Redesigning a minibinder for the FAD subunit of nicotinate dehydrogenase

We start with a 90-residue helical minibinder that lays its fourth and fifth helices against the FAD subunit of nicotinate dehydrogenase, from the Terrabacteria group. All the structures and binding outcomes here come from prediction, and none from measurement.

The target sequence: MFDINELKEAETLEEALKLLNENNNFKIICGGTDILIKLRHGKMESVNLLSIRNIDCLKGIKLLEDNTISIGAVTNFSEIFRNEIINEKIPILSEAAVSMGGPQIRNIATIGGNICNGAVSADSVPALFALNALLKLKSVNGERIVEIRDFYNGPGKVKIDKNEILTEVLIKEKEYINKQGKYIKFTNRNALDISMLGVAIVCEENKGEINDLRIALGVAAPIPLRCIKAEAYGIGKKYSESVINNIATIAMNESSPRNSWRGSKDYRLHLIKTLIKKIMKENFIYNEVNFCE

The starting binder: SRVADFLSRLREAIGGNERLLRMVEEVLSIPPSFEAIERFYRENPDLLEVYEARLEVIERVRNQKVKDQLLRILLEDQEIAFRSYVRQNQ

This is the structural model for those sequences.
């Protein structure tokens, strides 16, 4: 059992950072699917909560002067799904956002909460991995920027200091310009749409050659996974059915899915291979090339 | 019903807090019926599951000020979600 001794509600980032600096045993709460649900399963301990849900500077989506896309950490998934910048420049993130729960969950779940939850099944994280997203973390002492794929320390564990707040997600122009992306979430309908696998692929193809390839998987390893070996194999290759099959096989071999009551390890391995092949055959062709090799 | 059980537990947790009771009354005035709220939760069972989990935590909180703050936040979230639902179904 647990108890909550104090709830502070910060209205500015400066107030929130000051509170953390003075007393860093606060846990951050913002969206409706956050820390409270985790506490339900924990053993008894005294916790203090700091709400950042009303801090306006942590909300919204902007295109910066250098064409970096900035997403405030307290931005909900409904806002992301509907946003013109996201839909025009990085629609893979809109695809991930719309797959996030039902419509009303998307109105309360935030991108920052999704990232910091540390759950391997967090729906936005594979898309953000494929976009090489950067995370801005602030404290009273300054800020640091980290790559999202370096942010995870194990199941349910993230590399955020107790005096830090995740304030925004940044996606640089070079990570999205002239690239296509696709996100697919595979679910078990009988399990209330519990995710069995998430696949995010960003690809740049030019005249049949793969110039850039990023493959990120959710629910396929203890933490979110970039398929580095599959990517390294594919970059520089001509886009063909045999190359796609090899990419999918290598990515499958990089994964380590677990048996669960909703699907076996073998079934998930098959899905990884199948969905990667499907995405690459159907979504990333520069010209309509015949795959009869 | 599961929705009726949730709403009954929510009402019990609110108790006599006049501010929280007014928040409930404001939500009920946006379409003026219990039926509309039941339909909302029936069509959004994942949201109901989240709110049930939050209420379970809130019910265990010993500090009444904290409990009332968490209840207020839950009611604010419910109002926002319900207004969005009503607008999308017009």
């Amino acid at each position: 059992m647990f108890d909550i001794n104090e709830l502070k509600e910060a209205e500015t980032l400066e107030e929130a950072l000051k509170l953390l600096n003075e007393n860093n045993n606060f846990k951050i709460i913002c969206g409706g699917t956050d820390i409270l649900i985790k506490l339900r399963h924990g053993k008894m301990e005294s916790v203090n909560l700091l709400s950042i849900r009303n801090i306006d500077c942590l909300k919204g989506i902007k295109l910066l002067e250098d064409n970096t896309i900035s997403i405030g950490a307290v931005t909900n998934f409904s806002e992301i799904f509907r946003n013109e910048i996201i839909n025009e420049k990085i629609p893979i993130l809109s695809e991930a956002a719309v797959s996030m729960g039902g419509p009303q969950i998307r109105n309360i779940a935030t991108i920052g909460g999704n990232i910091c939850n540390g759950a391997v099944s967090a729906d936005s994280v594979p898309a953000l991995f494929a976009l090489n997203a950067l995370l801005k973390l602030k404290s009273v002492n300054g800020e640091r920027i980290v790559e999202i794929r370096d942010f995870y320390n194990g199941p349910g564990k993230v590399k955020i200091d107790k005096n830090e707040i995740l304030t925004e997600v940044l996606i640089k122009e070079k990570e999205y310009i002239n690239k296509q992306g696709k996100y697919i979430k595979f679910t078990n309908r009988n399990a209330l749409d519990i995710s069995m696998l998430g696949v995010a692929i960003v690809c740049e193809e030019n005249k049949g050659e793969i110039n850039d390839l990023r493959i990120a998987l959710g629910v396929a390893a203890p933490i979110p996974l970039r398929c580095i070996k599959a990517e390294a194999y594919g970059i520089g290759k001509k886009y063909s059915e045999s190359v796609i099959n090899n990419i999918a096989t290598i990515a499958m071999n990089e994964s380590s899915p677990r048996n669960s009551w909703r699907g076996s390890k073998d079934y998930r391995l098959h899905l990884i291979k199948t969905l990667i092949k499907k995405i690459m055959k159907e979504n990333f062709i520069y010209n309509e090339v015949n795959f009869c090799e | 019903s599961r929705v009726a059980d949730f709403l009954s537990r929510l009402r019990e947790a609110i108790g006599g807090n006049e501010r929280l009771l007014r928040m409930v009354e404001e939500v009920l005035s946006i379409p003026p019926s219990f039926e509309a709220i039941e339909r909302f939760y029936r069509e959004n069972p994942d949201l109901l599951e989240v709110y049930e989990a939050r209420l379970e935590v809130i019910e265990r909180v010993r500090n009444q000020k904290v409990k009332d703050q968490l209840l207020r936040i839950l009611l604010e979230d419910q109002e926002i979600a319900f207004r969005s639902y009503v607008r999308q179904n017009q």

The binder's helix 4 runs across the target's Thr33, Leu36, Arg40 and Ile105. The following loop tracks the target's N-terminal residues, and helix 5 meets its Leu7, Glu9 and Arg53. We compare each variant with the best design so far, the reference, and every replacement is in the binder.

1. We change proline 31 to phenylalanine, in a loop with no lasting target contact. Predicted binding is stronger, and this becomes the reference. The phenylalanine makes no steady contact either, so the interface does not explain the gain.

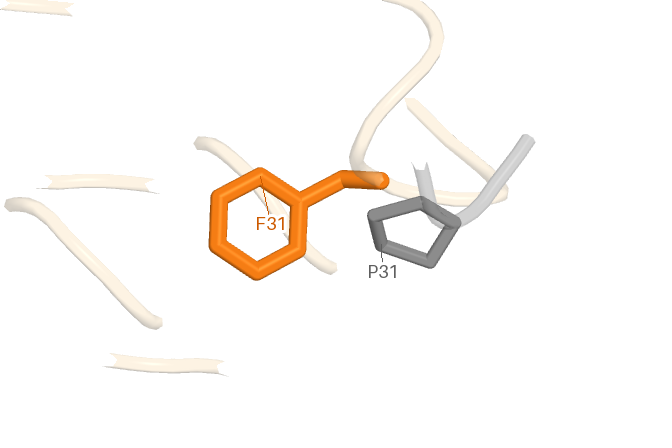
Proline 31 to phenylalanine, with the old side chain gray and the new one orange; target residues, blue in these close-ups, are too distant to appear. Dashes in these pictures mark polar contacts in a single prediction; the text counts only contacts that most of the models share.

2. Next is alanine 53 to lysine, in helix 4, where the alanine rests against the target's Arg40. Predicted binding is about the same, so the reference stays. The lysine keeps that contact but brings positive charges together, and extra packing may offset the repulsion.

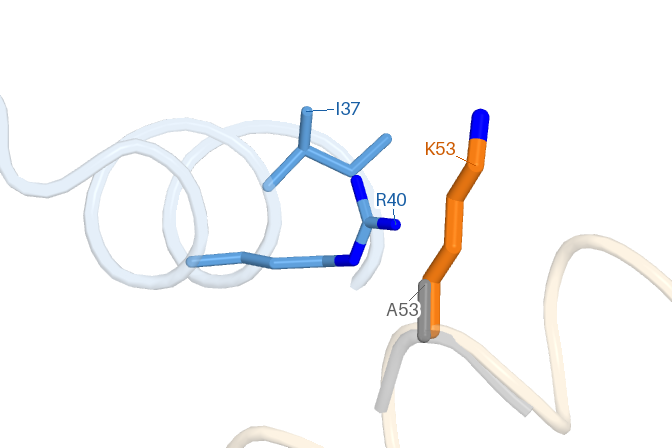
Alanine 53 to lysine, with the target's Ile37 and Arg40.

3. This variant combines asparagine 44 to leucine, aspartate 46 to methionine and leucine 70 to phenylalanine. Asn44, in a loop, touches the target's Gln104. Asp46, in helix 4, hydrogen-bonds to the target's Gly102 backbone and touches Ile105, while Leu70, in helix 5, meets the target's Leu7. By the model, this variant is less likely to bind, and we set it aside. Leu44 keeps its contact and Phe70 additionally reaches the target's Ile29, Ile35 and Leu49, but Met46 loses both partners, and contacts shift along helix 4. The missing hydrogen bond or the bulkier ring could be responsible; we cannot separate the replacements.

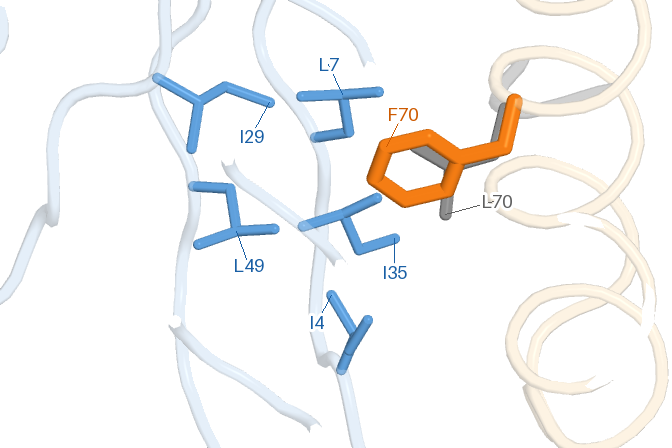
Leucine 70 to phenylalanine, with the target's Ile4, Leu7, Ile29, Ile35 and Leu49.

4. Near the end of helix 5, we change glutamine 88 to alanine. The glutamine only grazes the target's Gln104. Predicted binding hardly moves, and the reference stands. Alanine gives up that glancing contact, which probably contributes little.

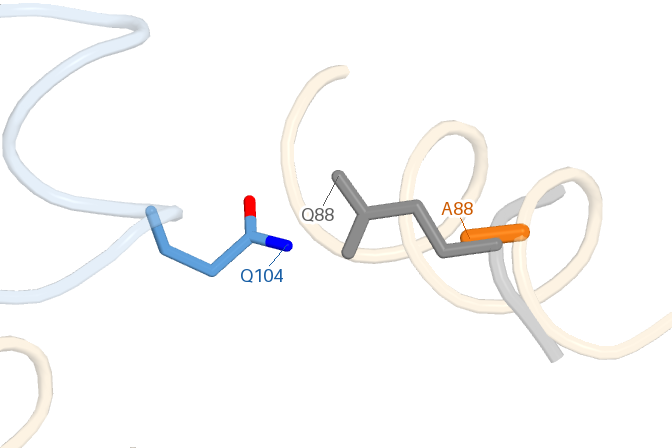
Glutamine 88 to alanine, with the target's Gln104.

5. Now we take serine 84 to histidine, where the serine hydrogen-bonds from helix 5 to the target's Asn107. The model finds binding about equally likely, so we keep serine. Histidine bonds to the target's Arg82 and Gln104 as well as Asn107. Such bonds may gain little over those the same groups make with water.

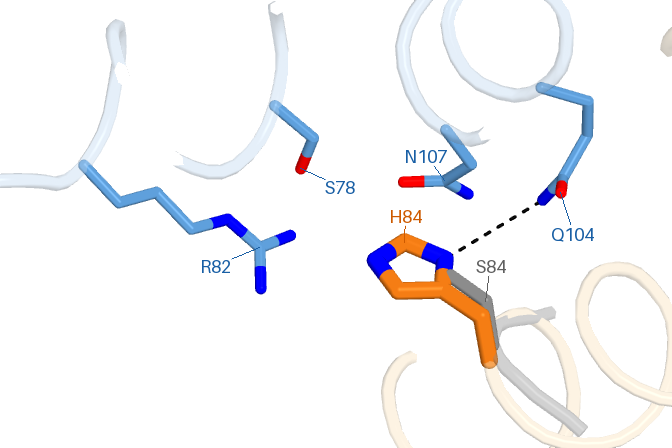
Serine 84 to histidine, with the target's Ser78, Arg82, Gln104 and Asn107.

6. One helical turn back comes isoleucine 80 to glutamine, replacing a residue without a stable target contact. Predicted binding is essentially unchanged, as is the reference. Glutamine just brushes the target's Asn107, apparently too lightly to matter.

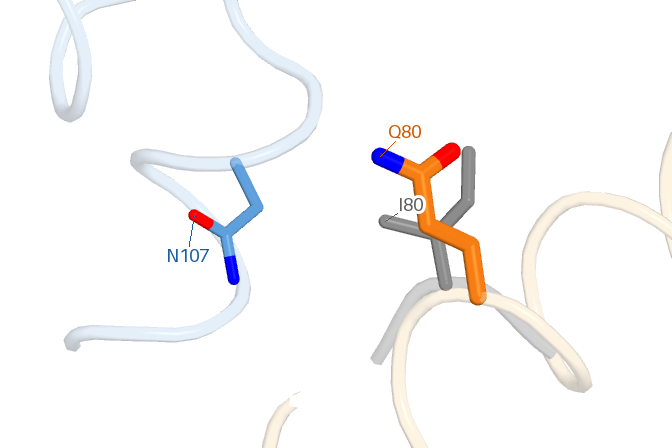
Isoleucine 80 to glutamine, with the target's Asn107.

7. In helix 4 we change leucine 47 to lysine. The leucine lies against the target's Gln104 and Ile105. Predicted binding weakens, so leucine stays. Lysine retains both contacts and adds a hydrogen bond to the Gln104 backbone, but the binder's Asp46 loses its bond to Gly102, and its Val50 loses touch with Ile105. A charge in this largely nonpolar patch seems to unsettle its neighbors.

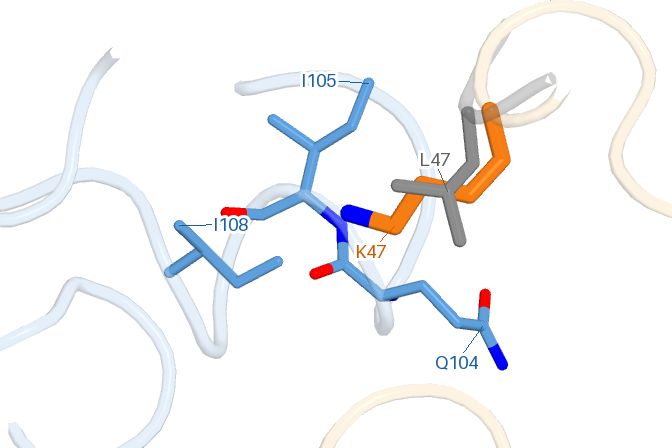
Leucine 47 to lysine, with the target's Gln104, Ile105 and Ile108.

8. Here we combine arginine 54 to threonine, aspartate 77 to methionine and isoleucine 80 to threonine. Arg54, in helix 4, leans on the target's Gly32 and Leu36. In helix 5, Asp77 forms a salt bridge with the target's Arg53 and touches Ile108, while Ile80 has no regular partner. The variant is about as likely to bind, by the model, and is not kept. Thr54 scarcely reaches Leu36, Met77 retains only Ile108, and Thr80 stays clear. The binder's Val66 also loses the target's Leu7. The salt bridge appears dispensable in this combination, although gains and losses could be cancelling.

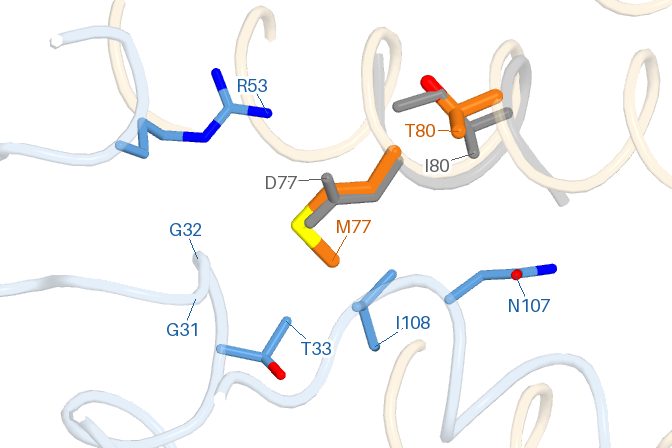
Aspartate 77 to methionine and isoleucine 80 to threonine, with target residues including Thr33, Arg53, Asn107 and Ile108.

9. We pair alanine 53 to lysine with isoleucine 73 to glutamine and alanine 81 to valine. Ala53 touches the target's Arg40; in helix 5, Ile73 lies against the target's Arg53 and Ala81 skims its Gln104. By the model, this variant is more likely to bind, and all three replacements enter the reference. Gln73 keeps the Arg53 contact and hydrogen-bonds to the target's Glu9 and Ser51, as suits an amide among polar groups. Val81 settles against Gln104, which the binder's Leu47 releases, and Lys53 touches the target's Ile37 and Arg40. Since lysine alone made little difference, the gain probably comes from one or both of the others, or from the combination.

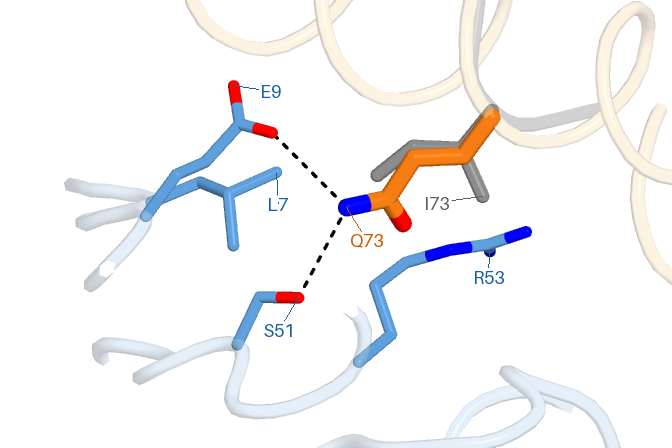
Isoleucine 73 to glutamine, with the target's Leu7, Glu9, Ser51 and Arg53.

10. We turn to valine 50 to leucine, where helix 4 meets the target's Thr33 and Ile105. Predicted binding holds level, and valine remains. Leucine keeps these contacts and extends to the target's Ile37, suggesting that either hydrophobic side chain covers the patch adequately.

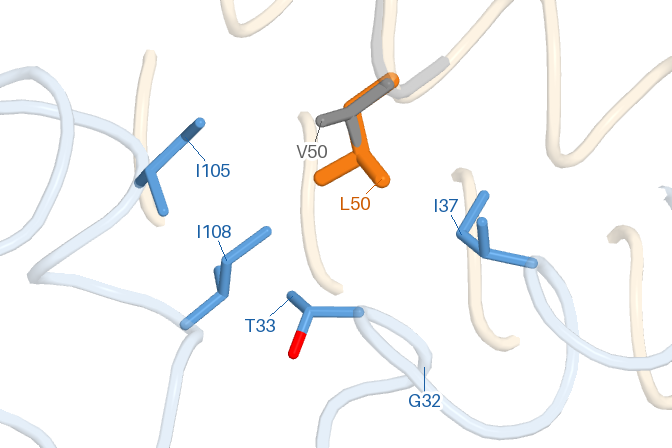
Valine 50 to leucine, with the target's Gly32, Thr33, Ile37, Ile105 and Ile108.

11. Then comes serine 84 to asparagine, again replacing the hydrogen-bond partner of the target's Asn107. There is no clear change in predicted binding, and we retain the reference. Asparagine only brushes Gln104 and Asn107. Elsewhere, the binder's Leu70 gains the target's Leu36, and its Glu76 loses a salt bridge to Arg53. With both histidine and asparagine tolerated, hydrogen bonding here seems to count for little.

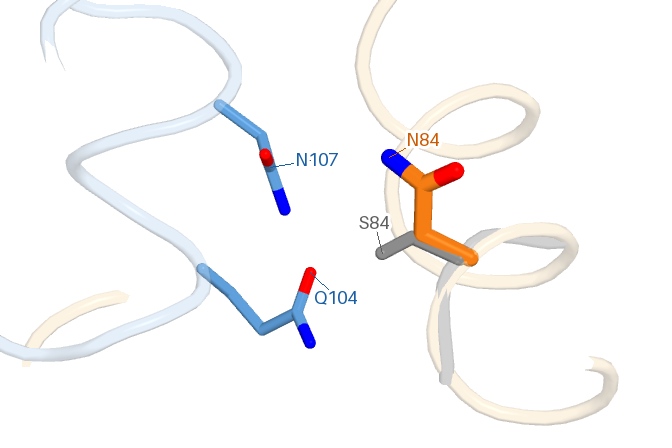
Serine 84 to asparagine, with the target's Gln104 and Asn107.

12. In helix 2 we change glutamate 26 to arginine, at a position with no consistent target contact. The model rates binding about as likely as before, so glutamate stays. Arginine also finds no partner, which probably explains why reversing the charge matters so little, though the binder's Arg60 loses the target's Phe2.

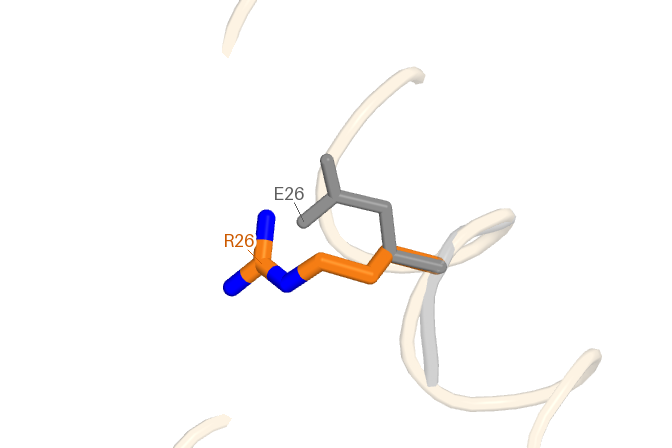
Glutamate 26 to arginine, with no target residue near enough to draw.

13. Back in helix 5, we take leucine 70 to serine, where the leucine sits against the target's Leu7. Predicted binding is far weaker, and we discard the variant. The model cannot place this binder reliably, so we have no new contacts to read. A small polar side chain probably leaves an important hydrophobic patch unfilled.

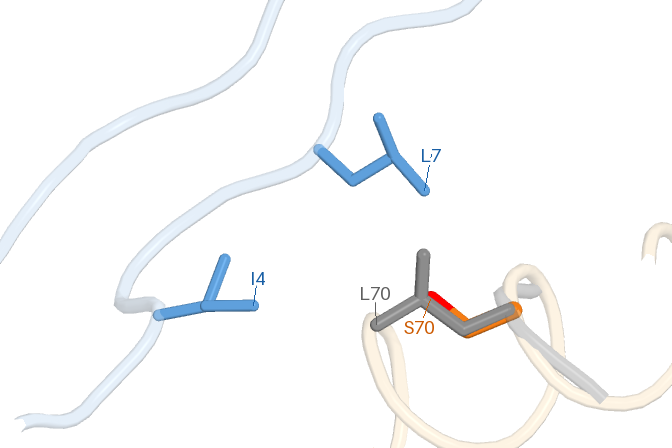
Leucine 70 to serine, laid onto the earlier design's pose, with the target's Ile4 and Leu7.

14. We change tyrosine 51 to phenylalanine in helix 4, where the tyrosine makes only slight contact with the target's Ile108. The prediction is for stronger binding, and we adopt this as the reference. The ring now rests properly against Ile108. Removing the hydroxyl plausibly lets it nestle against that nonpolar side chain.

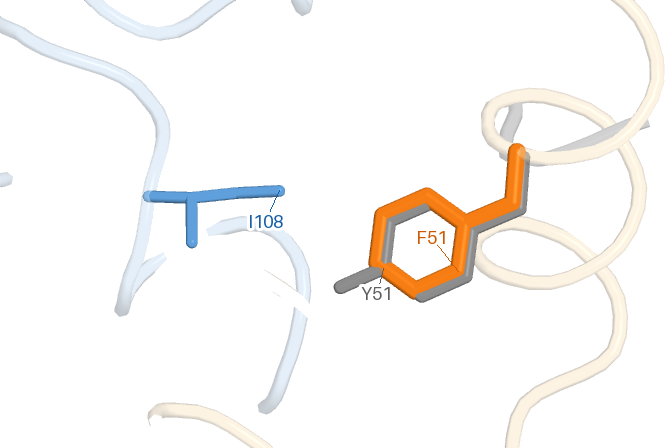
Tyrosine 51 to phenylalanine, with the target's Ile108.

15. In the loop between helices 4 and 5, we change arginine 62 to alanine. The arginine lies against the target's Asp3 and hydrogen-bonds to it through its own backbone. Predicted binding is much the same, so arginine stays. Alanine loses the packing but preserves the bond, suggesting that the side chain adds little.

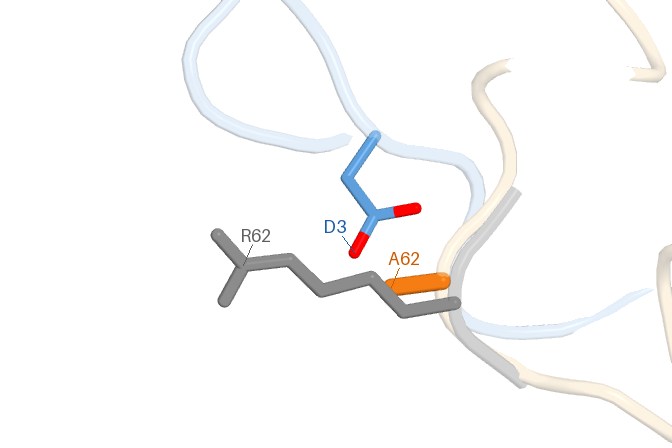
Arginine 62 to alanine, with the target's Asp3.

The best design overall is variant 14, carrying Phe31, Phe51, Lys53, Gln73 and Val81. Its predicted binding is far stronger than the starting design's, and its interface is modelled with confidence.

The final sequence: SRVADFLSRLREAIGGNERLLRMVEEVLSIFPSFEAIERFYRENPDLLEVFEKRLEVIERVRNQKVKDQLLRQLLEDQEIVFRSYVRQNQ

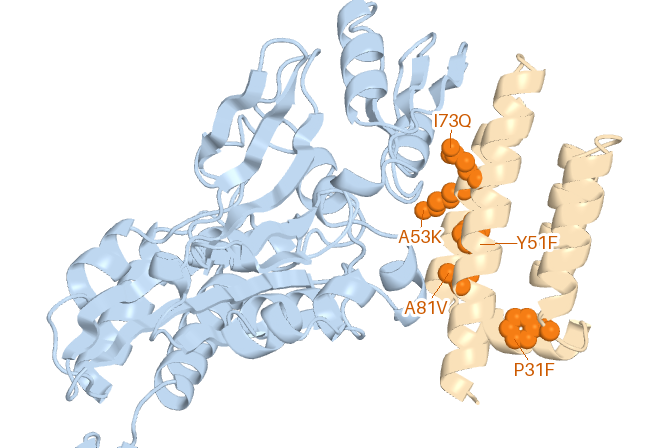
The final complex, with the target pale blue, the binder pale orange and the side chains that differ from the start as orange spheres.

So what does this target want? The predictions favor nonpolar side chains on its hydrophobic patches: the binder's Leu70 against Leu7 and Leu36, Leu47 and valine or leucine at 50 against Ile105, and Phe51 against Ile108. They favor Gln73 bonding to the target's Glu9 and Ser51, with Val81 against its Gln104, though these were tested only together, alongside Lys53. Phe31 helps for reasons the contacts leave open.

The binder's Asp46 bond to the target's Gly102 looks worth keeping, as it disappears in two variants with weaker predicted binding. Binder positions 26, 62, 80, 84 and 88 tolerate the replacements tried, and extra hydrogen bonds at 84 bring no clear benefit. The predictions argue against a lysine at binder position 47 and, above all, against a small polar residue such as serine at 70.